# Shaping a Minibinder for a Xanthobacter AP2 Domain

The target is an AP2 domain-containing protein from Xanthobacter, and the sequence used here may represent just one domain of it.

Target sequence: MTTAPHYRGVSYDRLYRRWTAHIQVNGKRLFLGAFDTPEAAAETYDLAATEHHGSKAKLNKITQELAA

The binding site has two adjoining surfaces. A strand of the target presents Leu30, Phe31, Leu32 and exposed backbone groups, with Lys28 nearby. Beside it, a helix presents hydrophobic Leu47 and Ala48 between the acidic Glu43 and Glu51.

The starting design is an 83-residue minibinder: MREAMRINREGLRRSARGELSAREMTAYLRRMAEAAGLPRPLWAPVRNFPRAASKMGSEKELQFLFRVHAAHFMSIIRRAANS

Backbone model:
Amino acid sequence: MTTAPHYRGVSYDRLYRRWTAHIQVNGKRLFLGAFDTPEAAAETYDLAATEHHGSKAKLNKITQELAA
Amino acid sequence: MREAMRINREGLRRSARGELSAREMTAYLRRMAEAAGLPRPLWAPVRNFPRAASKMGSEKELQFLFRVHAAHFMSIIRRAANS
Repeated sequence: MTTAPHYRGVSYDRLYRRWTAHIQVNGKRLFLGAFDTPEAAAETYDLAATEHHGSKAKLNKITQELAA
Repeated sequence: MREAMRINREGLRRSARGELSAREMTAYLRRMAEAAGLPRPLWAPVRNFPRAASKMGSEKELQFLFRVHAAHFMSIIRRAANS
């Protein structure tokens, strides 16, 4: 079992050793891609959620705001 | 960076008009990486897009996927430029 952070829409694919991102859109689960890190998958999910839900998207907050 | 942004805008515009195949979308992502001078380890989005695209069941889903991947890739490019 991995101990990596749990992110919305992100799962570990043991077969490919990659982090996958999925989002529910119109009752359908869409595959967004497979990534080397859970953070990359979570970023992709956040962008997809923003595209689909707009300002009401619930995000993982991966768009790291290394405050200027 | 400016050239990558220009390529991104062009790709998104053409995609919204239904003008791009999945292969052409992938080419836009590749051109963005080239224009930004991204190190190869950061090119994963170029490889990821075709696999996800092959699973889309409609043009609307494909266009959505492209917007998502293009946005993600632009964020990677911006971070590399700001390092």

Its third helix lies against the target strand, while its fourth reaches across both surfaces. All structures here are predicted, and every verdict on binding is computed from those models rather than measured. Each variant is built on and compared with the working design, meaning the best design so far.

## The strand and the neighboring hydrophobic surface

The first variant changes histidine 69 to methionine in the binder's fourth helix, and predicted affinity holds steady. The histidine forms a hydrogen bond to the backbone of target Leu32, whereas methionine only grazes target Leu32 and Thr44. That bond appears dispensable, but with nothing gained, His69 stays.

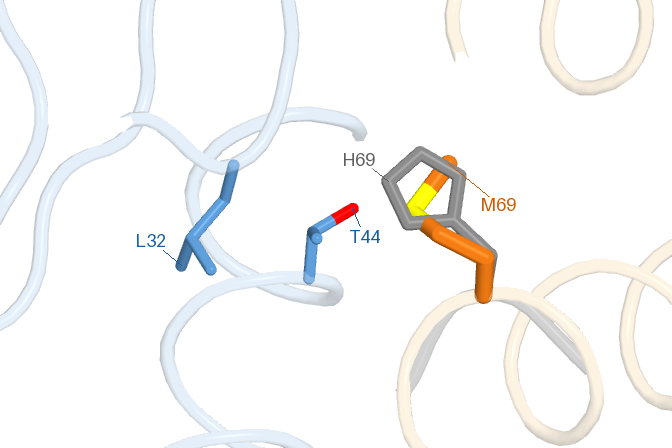
Binder histidine 69 to methionine, with the old side chain in gray, the new one in orange, and target Leu32 and Thr44 in blue. Each close-up shows one of several predicted models, with close polar atoms joined by dashes; a bond that most other predictions lack is treated as absent in the text.

Next come two mutations together, alanine 52 to isoleucine in the third helix and glutamate 61 to aspartate in the fourth. Predicted affinity falls. Isoleucine keeps alanine's contacts with target Phe31 and Leu32 and adds Gly33. The shorter aspartate retains the salt bridge to target Lys28 but no longer packs against it, and binder Val68 loses target Leu47. Either crowding or reduced reach could be responsible, and neither mutation is kept.

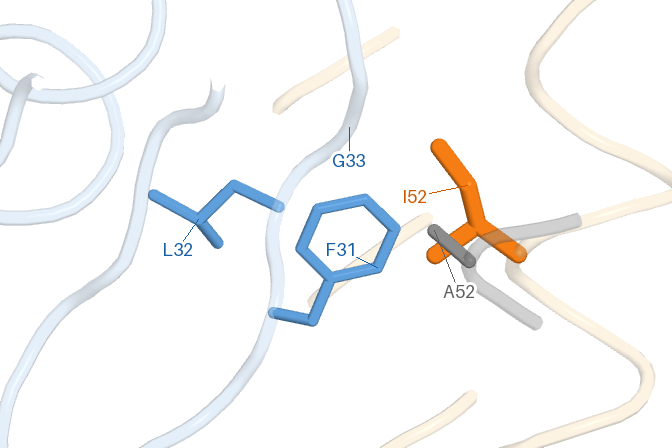
Binder alanine 52 to isoleucine, beside target Phe31, Leu32 and Gly33.

Changing alanine 71 to phenylalanine in the fourth helix leaves predicted affinity about level. Both side chains rest on target Leu47, so the large ring finds no additional partner. The binder keeps Ala71.

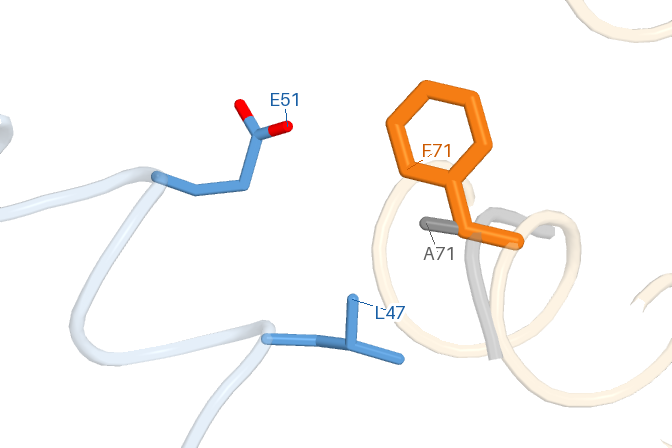
Binder alanine 71 to phenylalanine, with target Leu47 and Glu51.

With lysine 55 to methionine in the third helix, predicted affinity is essentially unchanged. Either residue lies against target Phe31, suggesting that lysine serves here through its hydrocarbon stem more than its charge. Binder Val68 loses target Leu47 at no evident net cost. Lys55 remains in the binder.

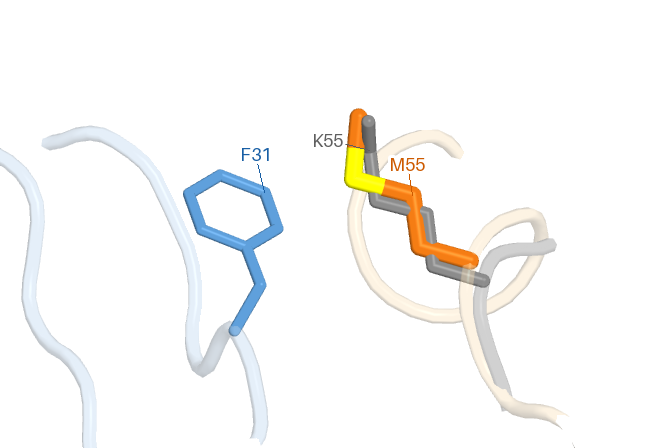
Binder lysine 55 to methionine, next to target Phe31.

In the loop between these helices, methionine 56 to tryptophan makes predicted affinity fall. Methionine touches target Leu30, and tryptophan touches both Leu30 and Phe31. The contacts do not explain the decline, and the mutation is dropped.

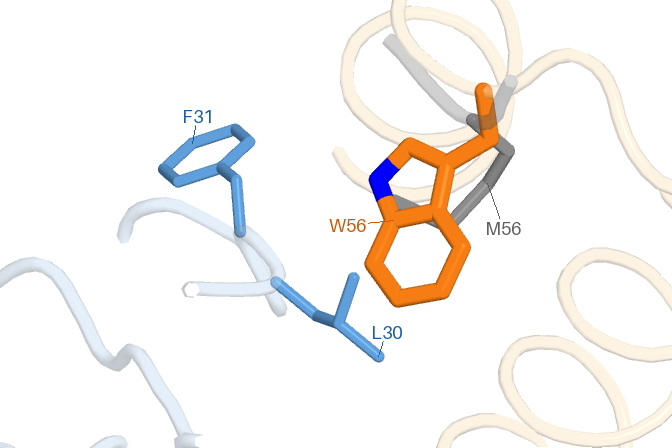
Binder methionine 56 to tryptophan, with target Leu30 and Phe31.

The next variant changes alanine 52 to glutamate, and predicted affinity falls sharply. Alanine fits against target Phe31 and Leu32, but the variant cannot be placed reliably on the target. A longer, charged side chain is probably hard to bury against this hydrophobic stretch. The binder retains Ala52.

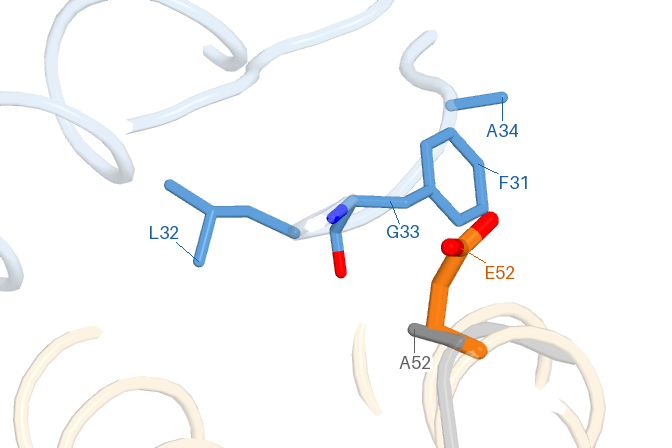
Binder alanine 52 to glutamate, laid onto the earlier design's pose beside target Phe31, Leu32, Gly33 and Ala34.

Pairing glutamate 61 to leucine with leucine 65 to phenylalanine, both in the fourth helix, brings a steep fall in predicted affinity. In the working design, Glu61 forms the salt bridge to target Lys28 and Leu65 meets target Leu32. The variant's binding arrangement is too uncertain to interpret. The missing charge, the bulkier ring or both may be at fault, and the pair is discarded.

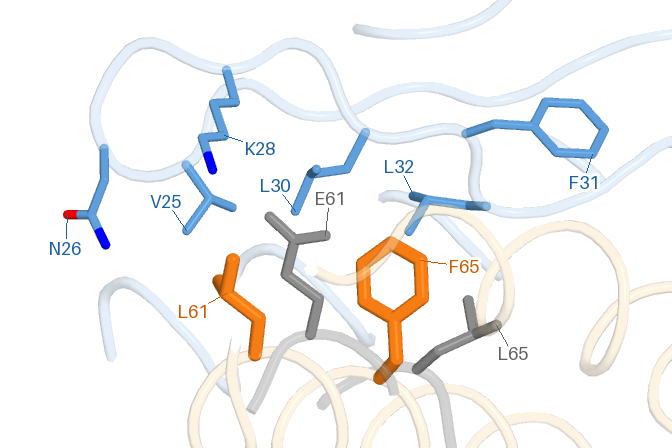
Binder glutamate 61 to leucine and leucine 65 to phenylalanine, near target residues including Lys28, Leu30 and Leu32.

With histidine 69 to leucine, predicted affinity scarcely moves. Like methionine, leucine gives up the backbone hydrogen bond and only brushes target Leu32 and Thr44, further evidence that the bond is optional. The starting sequence is still the working design.

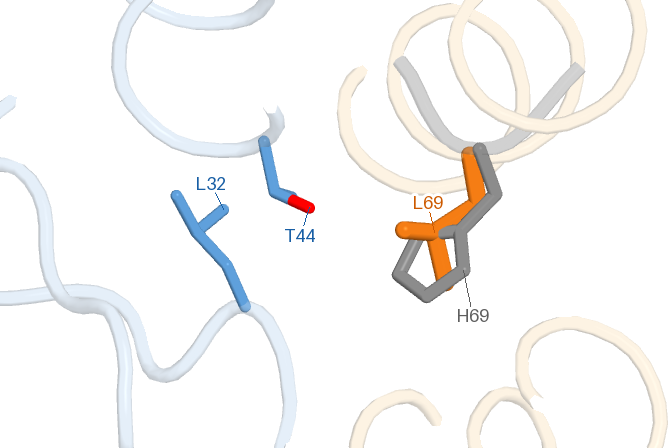
Binder histidine 69 to leucine, with target Leu32 and Thr44.

## The rim of the interface

Near the binder's C terminus, alanine 81 to lysine has no appreciable effect on predicted affinity. Neither residue makes lasting contact with the target, which fits the neutral result. The alanine stays.

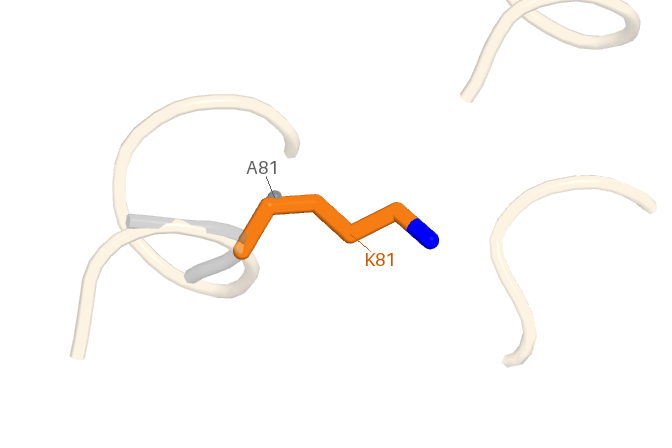
Binder alanine 81 to lysine, with no target residue close enough to be drawn.

In the third helix, arginine 51 to glutamate makes predicted affinity rise. The arginine has no consistent partner, whereas glutamate forms a salt bridge with target Arg18 and lies against target Phe31. Reversing the charge plausibly turns repulsion between two arginines into attraction. Glu51 joins the working design.

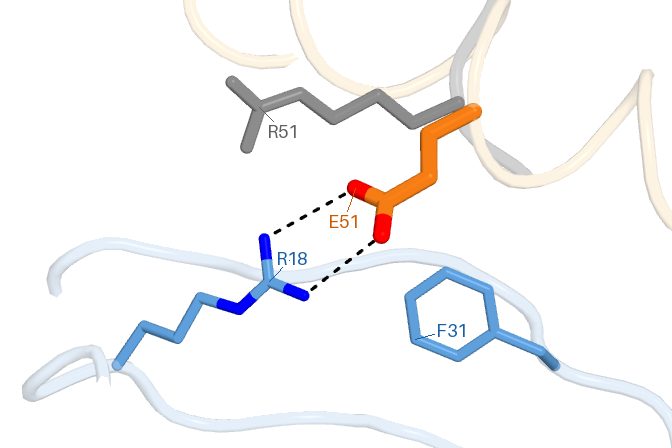
Binder arginine 51 to glutamate, with target Arg18 and Phe31.

## Where strand meets helix

When the mutation is histidine 69 to tyrosine, predicted affinity stays much the same. Tyrosine preserves the hydrogen bond to the backbone of target Leu32 and also packs against that residue. There seems to be room for a larger ring but little reward, so the binder keeps His69.

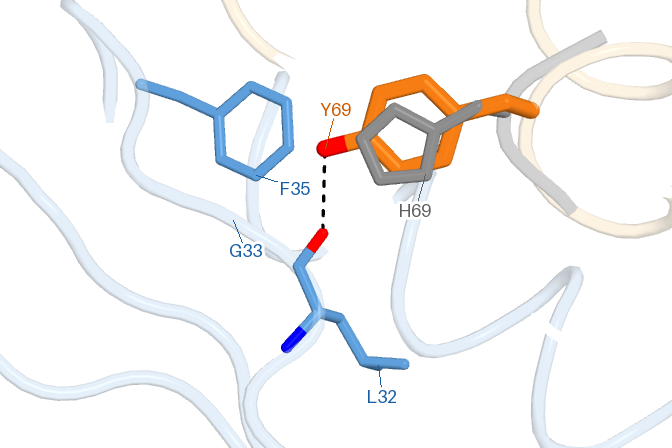
Binder histidine 69 to tyrosine, beside target Leu32, Gly33 and Phe35.

One position earlier, valine 68 to phenylalanine causes a large fall in predicted affinity. Valine sits on target Leu47 and Ala48, and phenylalanine additionally reaches Leu32 and Thr44. Although binder Asn48 gains target Gly33, binder Phe64, Leu65 and Ala71 lose their respective contacts with target Ala48, Leu32 and Leu47. The ring probably acts as a wedge, making its own contacts at its neighbors' expense. Valine is retained.

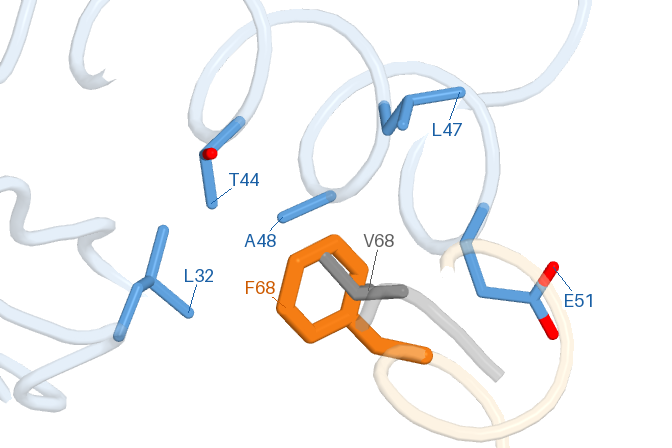
Binder valine 68 to phenylalanine, among target Leu32, Thr44, Leu47, Ala48 and Glu51.

## The target helix and its borders

Farther along the binder's fourth helix, the next variant changes serine 75 to arginine. Predicted affinity rises. Serine's hydrogen bond to target Glu43 gives way to packing between the arginine and target Leu47. A long, positive side chain likely suits a hydrophobic patch bordered by acid, and models of the later working design also show it forming a salt bridge with target Glu43. Arg75 is carried forward in the binder.

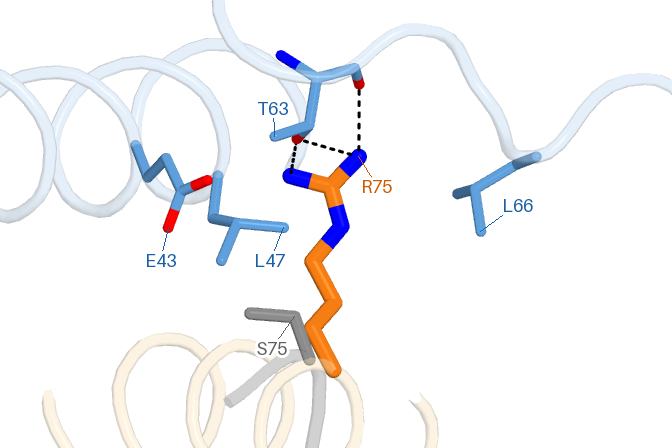
Binder serine 75 to arginine, with target Glu43, Leu47, Thr63 and Leu66.

Two third-helix mutations, alanine 44 to leucine and asparagine 48 to alanine, together produce a rise in predicted affinity. Binder Leu44 lightly touches target Ala40, where alanine has no regular contact. At binder position 48, a hydrogen bond to the backbone of target Ala34 is exchanged for packing against target Phe35. Binder Ala71 meanwhile loses target Leu47. A better hydrophobic fit may explain the gain, though neither mutation can be credited alone. Both enter the working design.

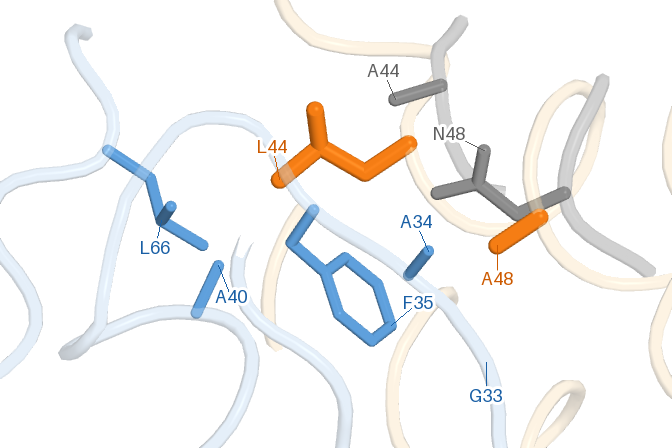
Binder alanine 44 to leucine and asparagine 48 to alanine, near target residues including Ala34, Phe35 and Ala40.

With histidine 69 to glycine, predicted affinity falls a long way. Glycine loses the bond to target Leu32 and makes no stable contact of its own. Binder His72 also loses its hydrogen bond to target Glu43, while binder Met56 regains target Leu30. Because methionine and leucine are tolerated at position 69 in the starting design, the missing backbone bond is an unlikely sole cause. More probably, glycine leaves a gap or loosens the helix. The mutation is set aside.

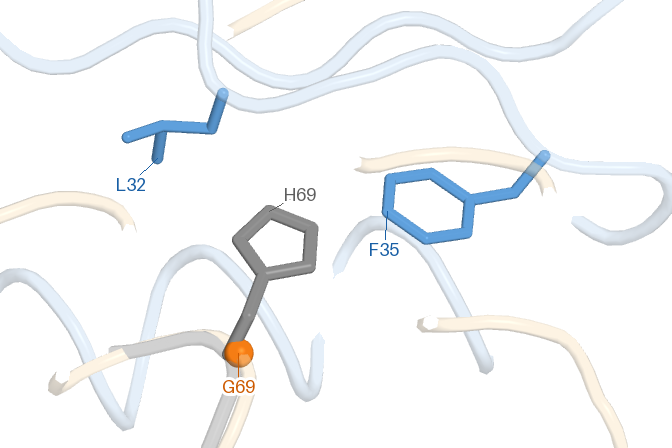
Binder histidine 69 to glycine, with target Leu32 and Phe35.

Another variant combines histidine 72 to tyrosine with arginine 75 to phenylalanine in the fourth helix. Predicted affinity falls heavily. Tyrosine packs against target Ala40, Glu43 and Leu47 but lacks histidine's hydrogen bonds to Glu43 and Thr44. Phenylalanine touches target Glu43 and Leu66, and the salt bridges from binder positions 75 and 79 to Glu43 both disappear. Added hydrophobic contacts at binder Met56, Phe64 and Ala71 do not compensate. Covering a carboxylate while removing its polar partners is the likely penalty, although each mutation's share is unknown. Neither is kept.

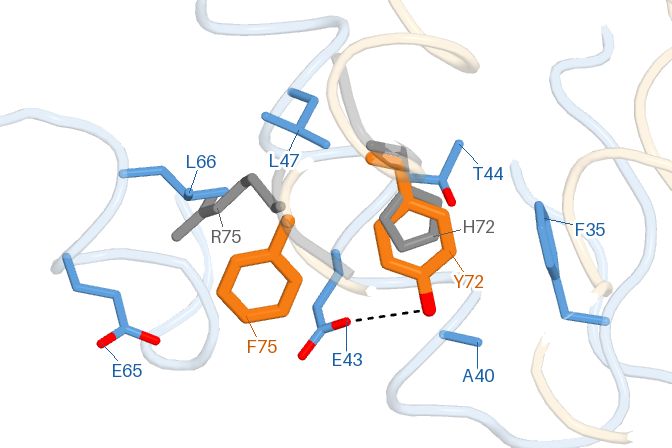
Binder histidine 72 to tyrosine and arginine 75 to phenylalanine, near target residues including Ala40, Glu43, Thr44, Leu47 and Leu66.

Changing arginine 67 to lysine, also in the fourth helix, leaves predicted affinity about where it is. Both residues lie against target Glu51 and form a salt bridge with it, so either positive side chain appears adequate. The working design keeps Arg67.

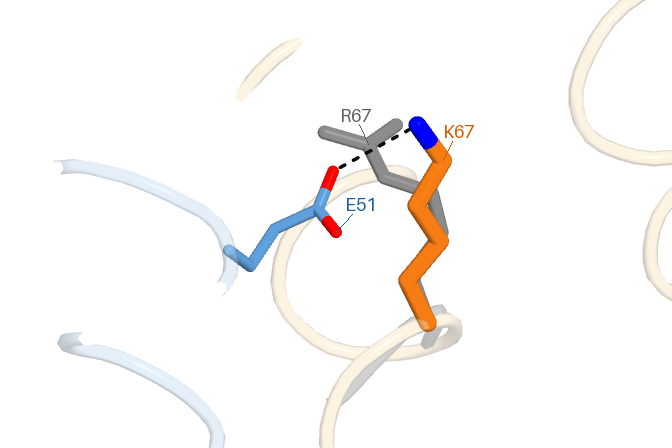
Binder arginine 67 to lysine, beside target Glu51.

## The interface as a whole

The best design overall carries alanine 44 to leucine, asparagine 48 to alanine, arginine 51 to glutamate and serine 75 to arginine. Its predicted affinity is far above that of the start, and its interface is modelled with confidence.

Final sequence: MREAMRINREGLRRSARGELSAREMTAYLRRMAEAAGLPRPLWLPVRAFPEAASKMGSEKELQFLFRVHAAHFMRIIRRAANS

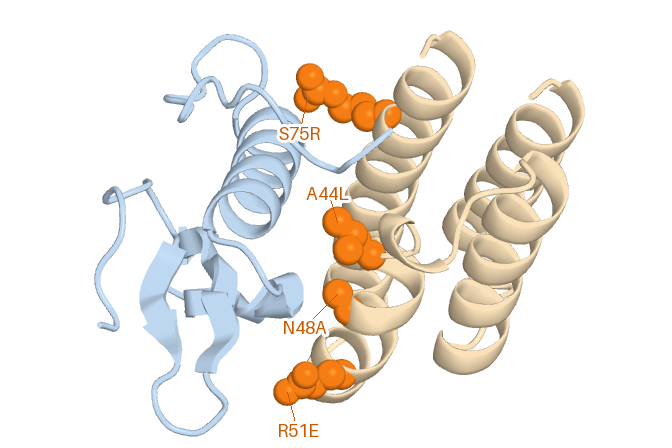
The whole final complex, with the target in pale blue, the binder in pale orange, and side chains that differ from the start as orange spheres.

The predictions favor a closely fitted hydrophobic center. Binder Ala52 lies against target Phe31 and Leu32, while binder Phe64, Leu65 and Val68 cover the surface around target Leu30, Leu32, Leu47 and Ala48. Binder Leu44 and Ala48 are favored as a pair near target Ala40 and Phe35. Binder position 55 accepts lysine or methionine, and position 69 accepts histidine, methionine, leucine or tyrosine.

Around that center, the predictions favor complementary charges. Binder glutamates at 51 and 61 meet target Arg18 and Lys28, and a positive residue at binder position 67 meets target Glu51. Binder His72, Arg75 and Arg79 give target Glu43 its polar partners.

The models disfavor glutamate at binder position 52, tryptophan at 56, phenylalanine at 68 and glycine at 69. They also disfavor the paired changes that replace binder Glu61 while enlarging position 52 or 65, and the combination of tyrosine at 72 with phenylalanine at 75. Overall, this target is predicted to prefer side chains that fit its hydrophobic center without crowding and leave its charged residues well partnered.